The target is a DUF952 domain-containing protein from Actinomycetes, possibly a single domain of it, and its residues carry no prefix: MIYHLAEPADWEQAHDSGAYDSSTRGIRLEQQGFIHACKDHDQLKRVAQTIYADKPQLLLLTMDEEKLEAAGLEVRYEPGDSRDPNSEVFPHIYGGAIPLDLIECERYQA

The starting antibody Fv has heavy (H:) and light (L:) chains, each numbered sequentially: VH: EVQLQESGPSLVKPSQTLSLTCSVTGVSITSAVWNWIRKFPGNKFEYMGYIDTKGRPQYNPSLKSRISFTRDTSKNQFYLKLNSVTTEDTATYYCAINTLDIWGAGTTVTVSS VL: DVVMTQSPVSLPVSLGDQASISCRSSQSVLDILGNNQLHWFLQKPGQSPKLLIYKASNRASGVPDRFSGSGSGTDFTFKISRVEAEDLGVYFCFQGLYEDATFGGGTKLEIK

Predicted starting complex, target first:
């Protein structure tokens, strides 16, 4: 299982299009080239506290890596800073927007 | 001491492929991220992309259809190919390590008939 | 596309003056690790660029403490507390967060 913090507005937009395409706060898949994810709850908590510290309402998206791969998406574990090979490693989802039926959504509980 | 040196032709004709080499000493190219940058006449820089520690390239979207990066770990070199050049590709080309910590000296390429 | 807007384009100073350069990005450059992927470079005539400040506020190795950077998200400032002759040249900001990583247009620091 890998995890993603979503803003409610981005999740609502995904319902209109049928697929989720936000990479991280304010950054779309087409700008980043992949969708950011977290490998565990510890990593998720740090992301919530750093780049979403001012956001009171977030959604927790949960995805199965095997189901993502079966749907033609690729999960790569890569440095969070692409130009610092020693930076913390995060799962990145390549291959396009994520179909909503691959995503379990719930309210994020800090 | 990490050192980088660009090499290649100084003159390329329009529609040809520009090929450049960055030679690296002082560190293995498999331990770092390697970047290509160019500077146009008029002091405008363009970031062209990088090749990561596993040899996977990432390209600036504006160049993606024409550009490729490769490397040769036994020679400790990495390479730029830019296809179908025009006079607008006239620039000084630089290679750089990681977060652009250290740059090569640069090589000036003119695209002209 | 992330647009990096640098001001001023030209900054004439007297030696010993403070200098201040602004860089704004059209989108936040705060990465998943909580770092601002905004860097400052100096290019002197006939030389390659030199990294001065990385991740908005960290001085690169060997860079004097008269150089500093500040800012977060979209608005960034580079300062020289006391300009010396060796500081003259063109200063550039660079965002390294997005696939289309981009430089600012440059600020020429020159003696008036």
């Amino acid at each position: 299982m890998i995890y993603h913090l979503a803003e409610p507005a981005d999740w609502e937009q995904a319902h209109d299009s049928g697929a989720y395409d936000s990479s991280t706060r304010g950054i779309r898949l087409e700008q980043q080239g992949f969708i950011h994810a977290c490998k565990d709850h510890d990593q998720l908590k740090r992301v919530a506290q750093t780049i979403y510290a001012d956001k009171p309402q977030l959604l927790l998206l949960t995805m199965d890596e095997e189901k993502l791969e079966a749907a033609g998406l690729e999960v790569r574990y890569e440095p969070g800073d692409s130009r610092d090979p020693n930076s913390e490693v995060f799962p990145h989802i390549y291959g396009g927007a994520i179909p909503l039926d691959l995503i379990e959504c719930e309210r994020y509980q800090a | 001491e990490v050192q980088l040196q660009e090499s290649g032709p100084s003159l390329v004709k329009p529609s040809q492929t520009l090929s450049l080499t960055c030679s690296v000493t002082g560190v293995s190219i498999t331990s770092a991220v390697w970047n290509w940058i160019r500077k146009f006449p008029g002091n405008k820089f363009e970031y062209m992309g990088y090749i990561d520690t596993k040899g996977r390239p990432q390209y600036n979207p504006s160049l993606k259809s024409r550009i490729s990066f490769t490397r040769d770990t036994s020679k400790n070199q990495f390479y730029l190919k830019l296809n179908s050049v025009t006079t607008e590709d006239t620039a000084t080309y630089y290679c750089a390590i990681n977060t652009l910590d250290i740059w090569g000296a640069g090589t000036t390429v003119t695209v002209s008939s | 596309d992330v647009v990096m807007t640098q001001s001023p384009v030209s900054l004439p100073v007297s030696l010993g003056d403070q200098a201040s350069i602004s860089c704004r990005s059209s989108q936040s450059v705060l990465d998943i690790l909580g770092n601002n992927q905004l860097h400052w470079f100096l290019q002197k005539p006939g030389q390659s660029p030199k990294l001065l400040i990385y991740k908005a506020s960290n001085r690169a190795s060997g860079v004097p403490d008269r150089f500093s950077g500040s800012g977060s998200g979209t608005d960034f400032t580079f300062k020289i507390s006391r300009v010396e002759a060796e500081d003259l040249g063109v200063y550039f900001c660079f965002q390294g967060l997005y696939e289309d990583a981009t430089f600012g247009g440059g600020t020429k620091l020159e003696i008036k």

All structures and changes in binding described here are computed predictions, not measurements.

Problem. How does the starting design respond to glutamate in place of H:Arg56 in CDR-H2 and proline in place of L:Leu30 in CDR-L1?

Solution. The variant scores below it. H:Arg56 lies near the like-charged Arg76 but forms a salt bridge with Glu78, while L:Leu30 rests against Ile51. Neither replacement keeps a steady contact, and L:Leu33 slips off Gly80 and Asp81. Either mutation could be responsible. The start remains the working design.

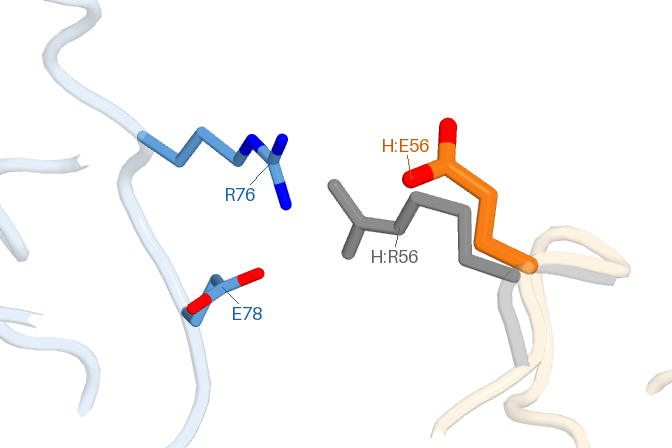
Glutamate in place of H:Arg56, near Arg76 and Glu78, with the old side chain gray, the new one orange and target residues blue. Each close-up shows one of several predicted models, with close polar atoms joined by dashes; the discussion ignores those that don't recur across predictions.

Problem. What follows from valine in place of L:Leu30 and isoleucine in place of L:Gln37, both in CDR-L1, with aspartate in place of L:Tyr98 in CDR-L3?

Solution. The combination is computed to be strongly unfavorable. The shorter valine hardly reaches Ile51, and isoleucine cannot keep glutamine's hydrogen bond to Asp81. L:Asp98 makes a backbone hydrogen bond to Arg83 but gives up tyrosine's packing against Ile27. These losses probably add up.

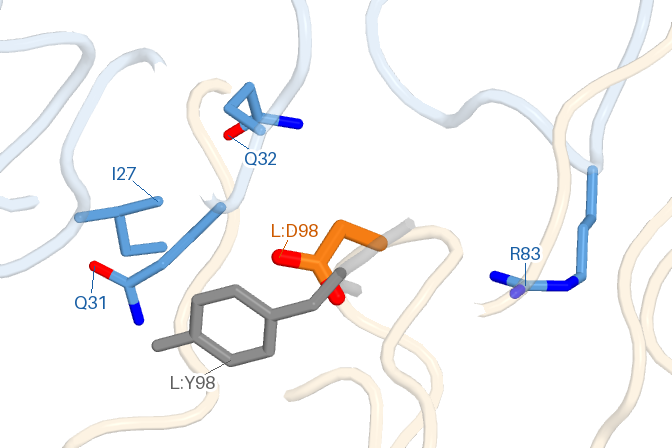
Aspartate in place of L:Tyr98, with Ile27, Gln31, Gln32 and Arg83.

Problem. Within CDR-L1, what is the effect of asparagine in place of L:Asp31 and isoleucine in place of L:Leu33?

Solution. The pair scores about level with the working design and is not kept. Asparagine turns a like-charge encounter with Asp81 into a hydrogen bond. Isoleucine retains leucine's contact with Gly80 and Phe90 but loses Asp81. A gain and a loss may cancel, or both may be small.

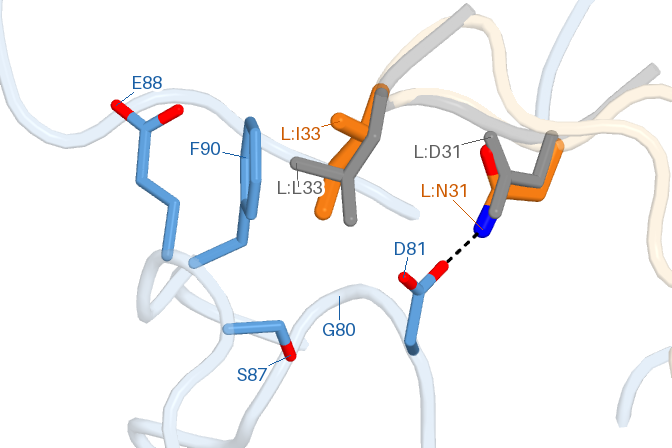
Isoleucine in place of L:Leu33 and asparagine in place of L:Asp31, near Gly80, Asp81 and Phe90.

Problem. How does histidine in place of L:Leu33 fare alone?

Solution. It scores far below the working design. Histidine keeps Gly80 and Phe90, reaches His36, and hydrogen-bonds to His92 and the Gly80 backbone. However, it no longer lies against Asp81, and the salt bridge from L:Lys55 to that residue disappears. The new bonds may not repay the cost of burying a polar ring where leucine fits.

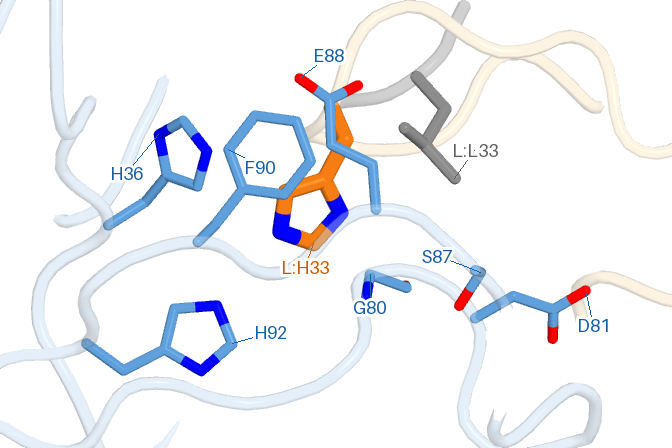
Histidine in place of L:Leu33, among His36, Gly80, Asp81, Phe90 and His92.

Problem. What happens with aspartate in place of H:Asn98 in CDR-H3, plus aspartate in place of L:Gly96 and glutamate in place of L:Tyr98 in CDR-L3?

Solution. This step is computed to be highly unfavorable, which the contacts do not explain. L:Asp96 keeps glycine's backbone hydrogen bond to Arg83 and adds packing and a salt bridge there. L:Glu98 still meets Ile27, and H:Asp98, like the asparagine, only grazes Arg83 and Pro85. Stripping water from the added carboxylates may be costly.

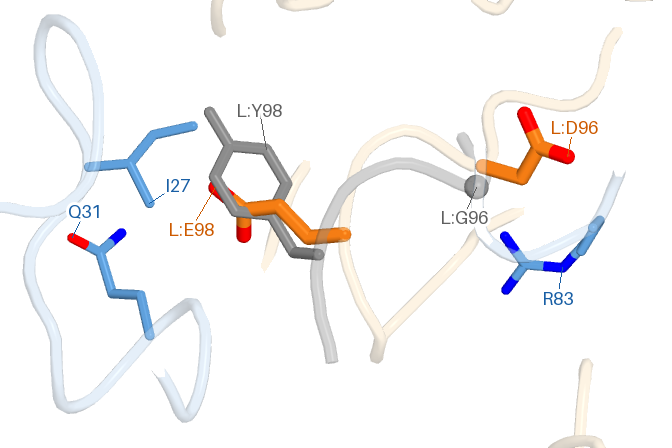
Glutamate in place of L:Tyr98 and aspartate in place of L:Gly96, with Ile27, Gln31 and Arg83.

Problem. What comes of alanine in place of H:Tyr50 in CDR-H2 and histidine in place of L:Gly96?

Solution. The result scores well below the working design. Alanine loses the contact that tyrosine's ring makes with Ser82. Histidine lies against Arg83 and hydrogen-bonds to it, replacing glycine's backbone bond. Both variants with a side chain at L:96 fare badly, hinting at limited room, though neither isolates that mutation.

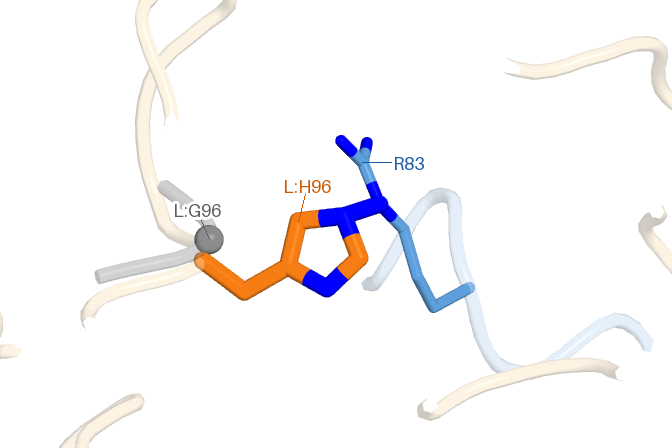
Histidine in place of L:Gly96, beside Arg83.

Problem. What does serine in place of L:Ala101, in CDR-L3, do?

Solution. It scores above the working design and takes over that role. Alanine only brushes Arg83, whereas serine hydrogen-bonds to it, and L:Tyr98 gains contact with Gln31. A hydroxyl plausibly suits this spot by offering arginine a partner with little extra bulk and no charge.

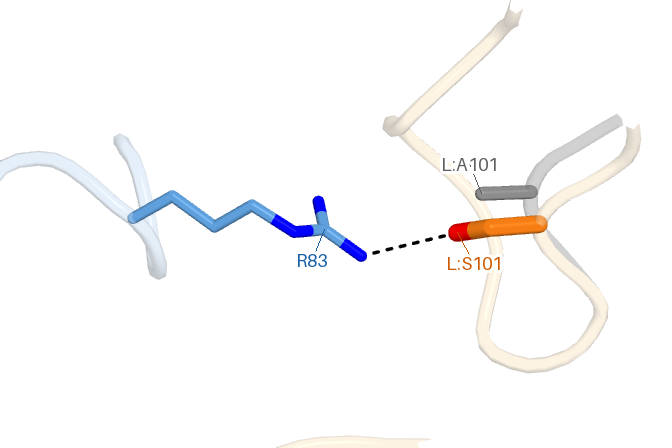
Serine in place of L:Ala101, beside Arg83.

Problem. How does the design take tryptophan in place of L:Ile32 in CDR-L1 and asparagine in place of L:Tyr98?

Solution. The pair is computed to be very unfavorable. Tryptophan keeps isoleucine's partners His36, Val47 and Phe90, extends to Ala37, Cys38 and Ile51, and hydrogen-bonds to Thr24. Asparagine trades Ile27 and Gln31 for a backbone bond to Arg83. Hydrogen bonds vanish elsewhere, from H:Asn35 to Arg83 and from L:Gln27 and L:Glu99 to Gln31. The bulky ring may displace the binder, but asparagine could also be at fault.

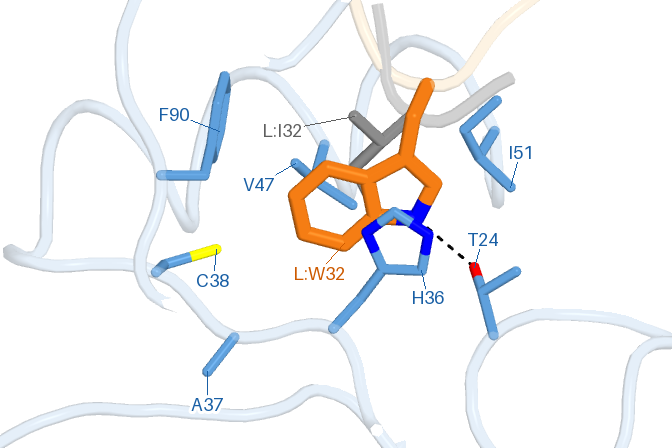
Tryptophan in place of L:Ile32, among Thr24, His36, Val47, Ile51 and Phe90.

Problem. In CDR-L1, what results from asparagine in place of L:Leu33 and aspartate in place of L:Gly34?

Solution. The variant scores far below the working design, and its placement on the target is too uncertain to assign new contacts. The leucine it removes sits against Gly80 and Phe90, while the glycine skims Thr50 and Ile51. As with histidine, a polar residue at L:33 is a likely liability.

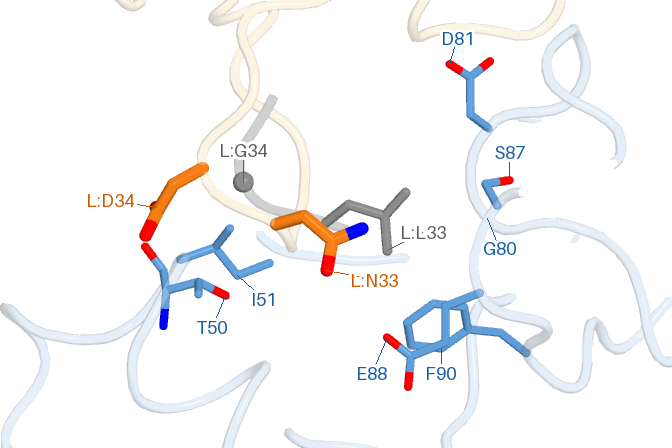
Asparagine in place of L:Leu33 and aspartate in place of L:Gly34, laid onto the earlier design's pose near Thr50, Ile51, Gly80 and Phe90.

Problem. What about lysine in place of H:Tyr50, glutamate in place of L:Leu33 and leucine in place of L:Tyr98?

Solution. Together they are computed to be strongly unfavorable, again with no reliable binding arrangement. The original residues cover Ser82 (H:Tyr50), Gly80 and Phe90 (L:Leu33), and Ile27 and Gln31 (L:Tyr98). Putting charges at the first two packing positions is a plausible cause, but none of the mutations is tested alone.

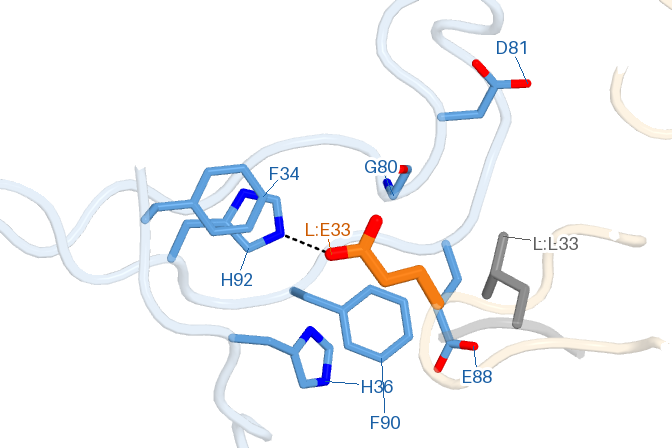
Glutamate in place of L:Leu33, with Gly80, Asp81, Glu88 and Phe90.

Problem. How do isoleucine in place of L:Gly34 and, in CDR-L3, histidine in place of L:Tyr98 and aspartate in place of L:Glu99 perform?

Solution. They score far below the working design, and the model cannot position the variant with confidence. Isoleucine adds bulk near Thr50 and Ile51, histidine puts a smaller polar ring where tyrosine meets Ile27 and Gln31, and aspartate shortens a residue whose backbone bonds to that of Gln31. The cause remains unresolved.

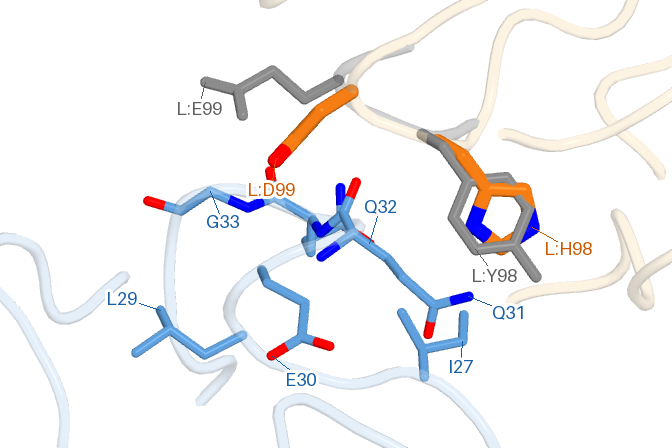
Histidine in place of L:Tyr98 and aspartate in place of L:Glu99, laid onto the earlier design's pose near Ile27, Gln31 and Gln32.

Problem. What is the outcome of valine in place of H:Ala32 in CDR-H1, methionine in place of H:Asn98 and histidine in place of L:Glu99?

Solution. The step is computed to be markedly unfavorable. Valine loses alanine's faint contact with Pro85, while methionine sits closer to Arg83 and Pro85 than asparagine does. Histidine meets Gln31 and Gln32 and bonds to the Gln32 backbone, but glutamate's backbone bond to Gln31 goes, as does the contact of L:Tyr98 with Gln31. That shift may outweigh the added packing.

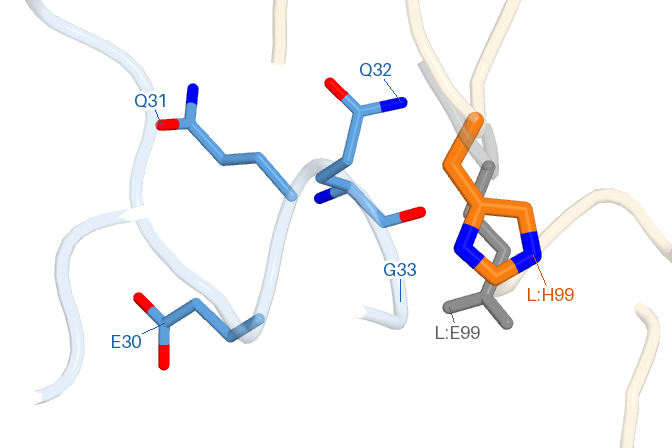
Histidine in place of L:Glu99, with Glu30, Gln31, Gln32 and Gly33.

Problem. Does arginine in place of H:Ser31, in CDR-H1, matter?

Solution. It scores about the same as the working design and is dropped. Both residues merely skim Pro85, so the new charge appears to find no partner.

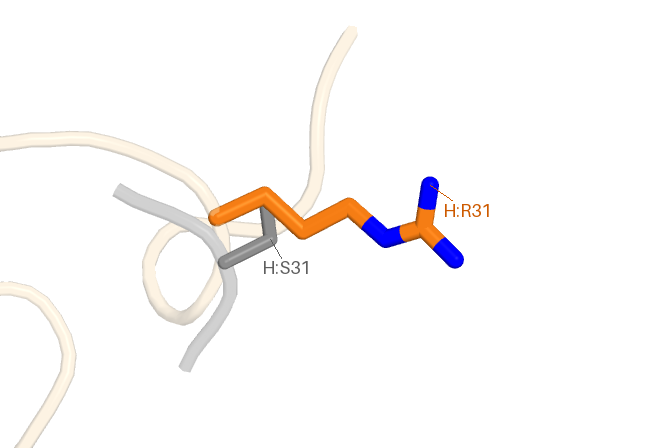
Arginine in place of H:Ser31, with no target residue close enough to be drawn.

Problem. What follows from valine in place of H:Gln58 in CDR-H2, glutamate in place of H:Asp101 in CDR-H3 and isoleucine in place of L:Glu99?

Solution. The combination is computed to be favorable, and all three mutations enter the working design. Neither heavy-chain position touches the target steadily, before or after. Isoleucine preserves the backbone bond to Gln31 and adds nonpolar contact with Gln32. This is the most visible explanation, although indirect heavy-chain effects cannot be excluded.

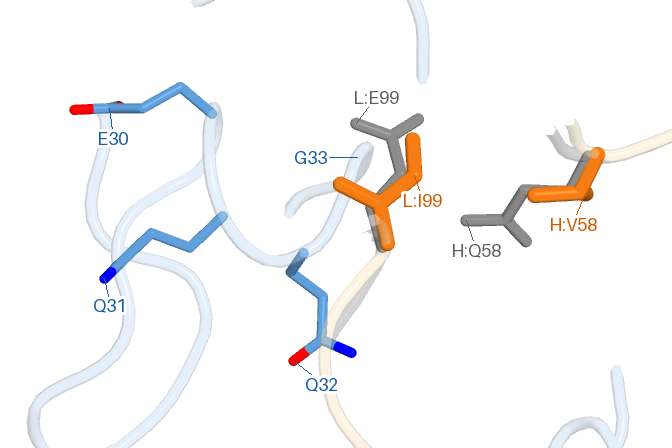
Isoleucine in place of L:Glu99 and valine in place of H:Gln58, with target residues Glu30, Gln31, Gln32 and Gly33.

Problem. What happens on restoring alanine in place of L:Ser101?

Solution. The reversal scores roughly level, and serine stays. The hydrogen bond to Arg83 is lost, along with the contact between L:Phe94 and Arg83, at no clear predicted cost. Serine's earlier benefit therefore seems modest or dependent on the surrounding sequence.

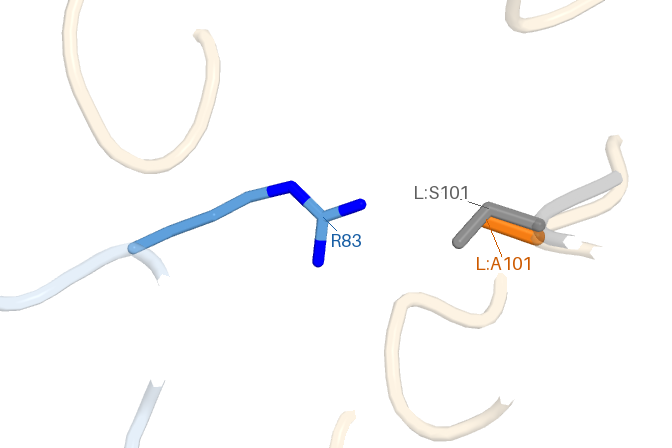
Alanine in place of L:Ser101, beside Arg83.

Problem. How do threonine in place of L:Asp31, aspartate in place of L:Gly34 and proline in place of L:Ser101 fare?

Solution. The variant scores below the working design. Threonine removes the like charge near Asp81 and grazes Ile51, and L:Asp34 settles against Thr50. Proline loses the bond to Arg83, while H:Thr53 leaves Pro85 and L:Phe94 leaves Arg83, despite new contacts elsewhere. Since alanine is tolerated at L:101, the missing hydroxyl is an unlikely sole cause. Constraining that backbone, or replacing the flexible glycine, may matter more.

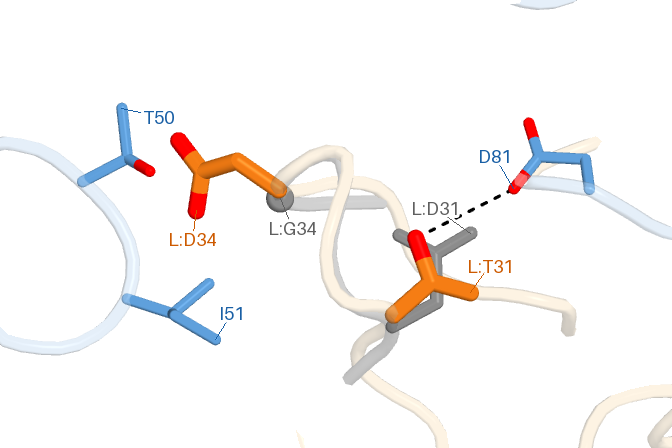
Aspartate in place of L:Gly34 and threonine in place of L:Asp31, near Thr50, Ile51 and Asp81.

Problem. What is the effect of tyrosine in place of H:Arg56 and leucine in place of L:Tyr98?

Solution. This pair scores above the working design and replaces it. By now H:Arg56 shows no salt bridge to Glu78 and lies against the like-charged Arg76. Tyrosine keeps that contact without the repulsion, and aromatic rings generally pair well with arginine. Leucine maintains contact with Ile27 and Gln31. Charge relief is a plausible reason, but either mutation may contribute.

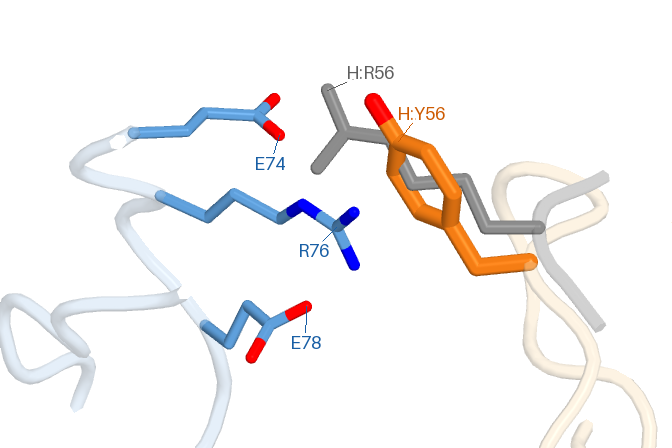
Tyrosine in place of H:Arg56, with Glu74, Arg76 and Glu78.

Problem. How does phenylalanine in place of L:Leu98 compare?

Solution. It is computed to be about neutral, so leucine stays. Both side chains lie against Ile27 and Gln31, suggesting that this position needs a sizable hydrophobic surface, whether aromatic or aliphatic.

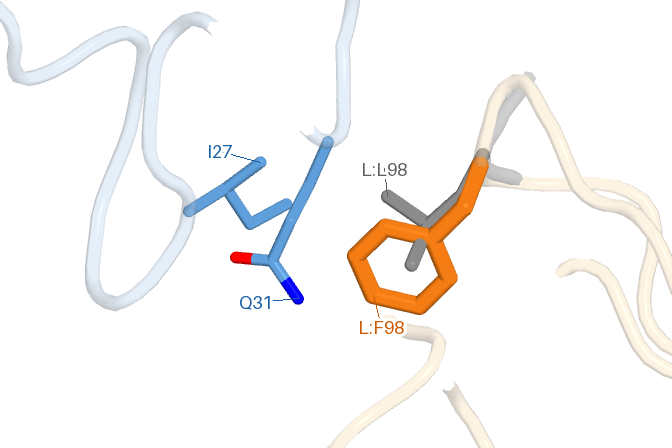
Phenylalanine in place of L:Leu98, beside Ile27 and Gln31.

The best design overall scores far above the start and has a confidently predicted interface. It carries H:Tyr56, H:Val58, H:Glu101, L:Leu98, L:Ile99 and L:Ser101: VH: EVQLQESGPSLVKPSQTLSLTCSVTGVSITSAVWNWIRKFPGNKFEYMGYIDTKGYPVYNPSLKSRISFTRDTSKNQFYLKLNSVTTEDTATYYCAINTLEIWGAGTTVTVSS VL: DVVMTQSPVSLPVSLGDQASISCRSSQSVLDILGNNQLHWFLQKPGQSPKLLIYKASNRASGVPDRFSGSGSGTDFTFKISRVEAEDLGVYFCFQGLLIDSTFGGGTKLEIK

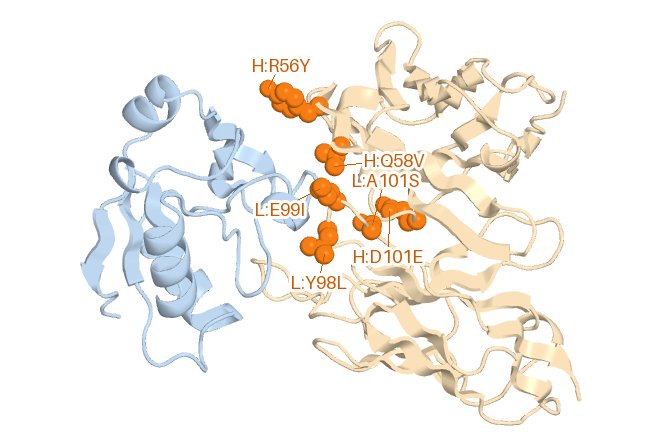
The final complex, with the target pale blue, the binder pale orange and side chains that differ from the start as orange spheres.

The predictions favor a binder that surrounds the target's loop residue Arg83 with neutral partners. H:Val33, H:Tyr47 and L:Phe94 supply packing, while H:Asn35, H:Tyr47, the L:Gly96 backbone and L:Ser101 supply hydrogen bonds, although the serine appears dispensable. Nearby, H:Tyr50 covers Ser82, H:Thr53 meets Pro85, and L:Gln37 and L:Lys55 give Asp81 polar and positive partners. Opposite Arg76, the favored design has an uncharged aromatic at H:56.

They also favor medium-sized aliphatic side chains in CDR-L1: L:Leu30 against Ile51, L:Ile32 against His36, Val47 and Phe90, and leucine or perhaps isoleucine at L:33 against Gly80 and Phe90. In CDR-L3, L:Leu97 and a hydrophobic residue at L:98 cover Ile27, while L:Ile99 meets Gln32 and keeps its backbone bond to Gln31.

The clearest thing to avoid is a polar side chain at L:33. With less certainty, since the mutations come in groups, the predictions also disfavor small polar or acidic residues at L:98, tryptophan at L:32, and replacing H:Tyr50, L:Gly34 or L:Gly96. New hydrogen bonds and salt bridges offer little predicted benefit when they come at the expense of the existing fit.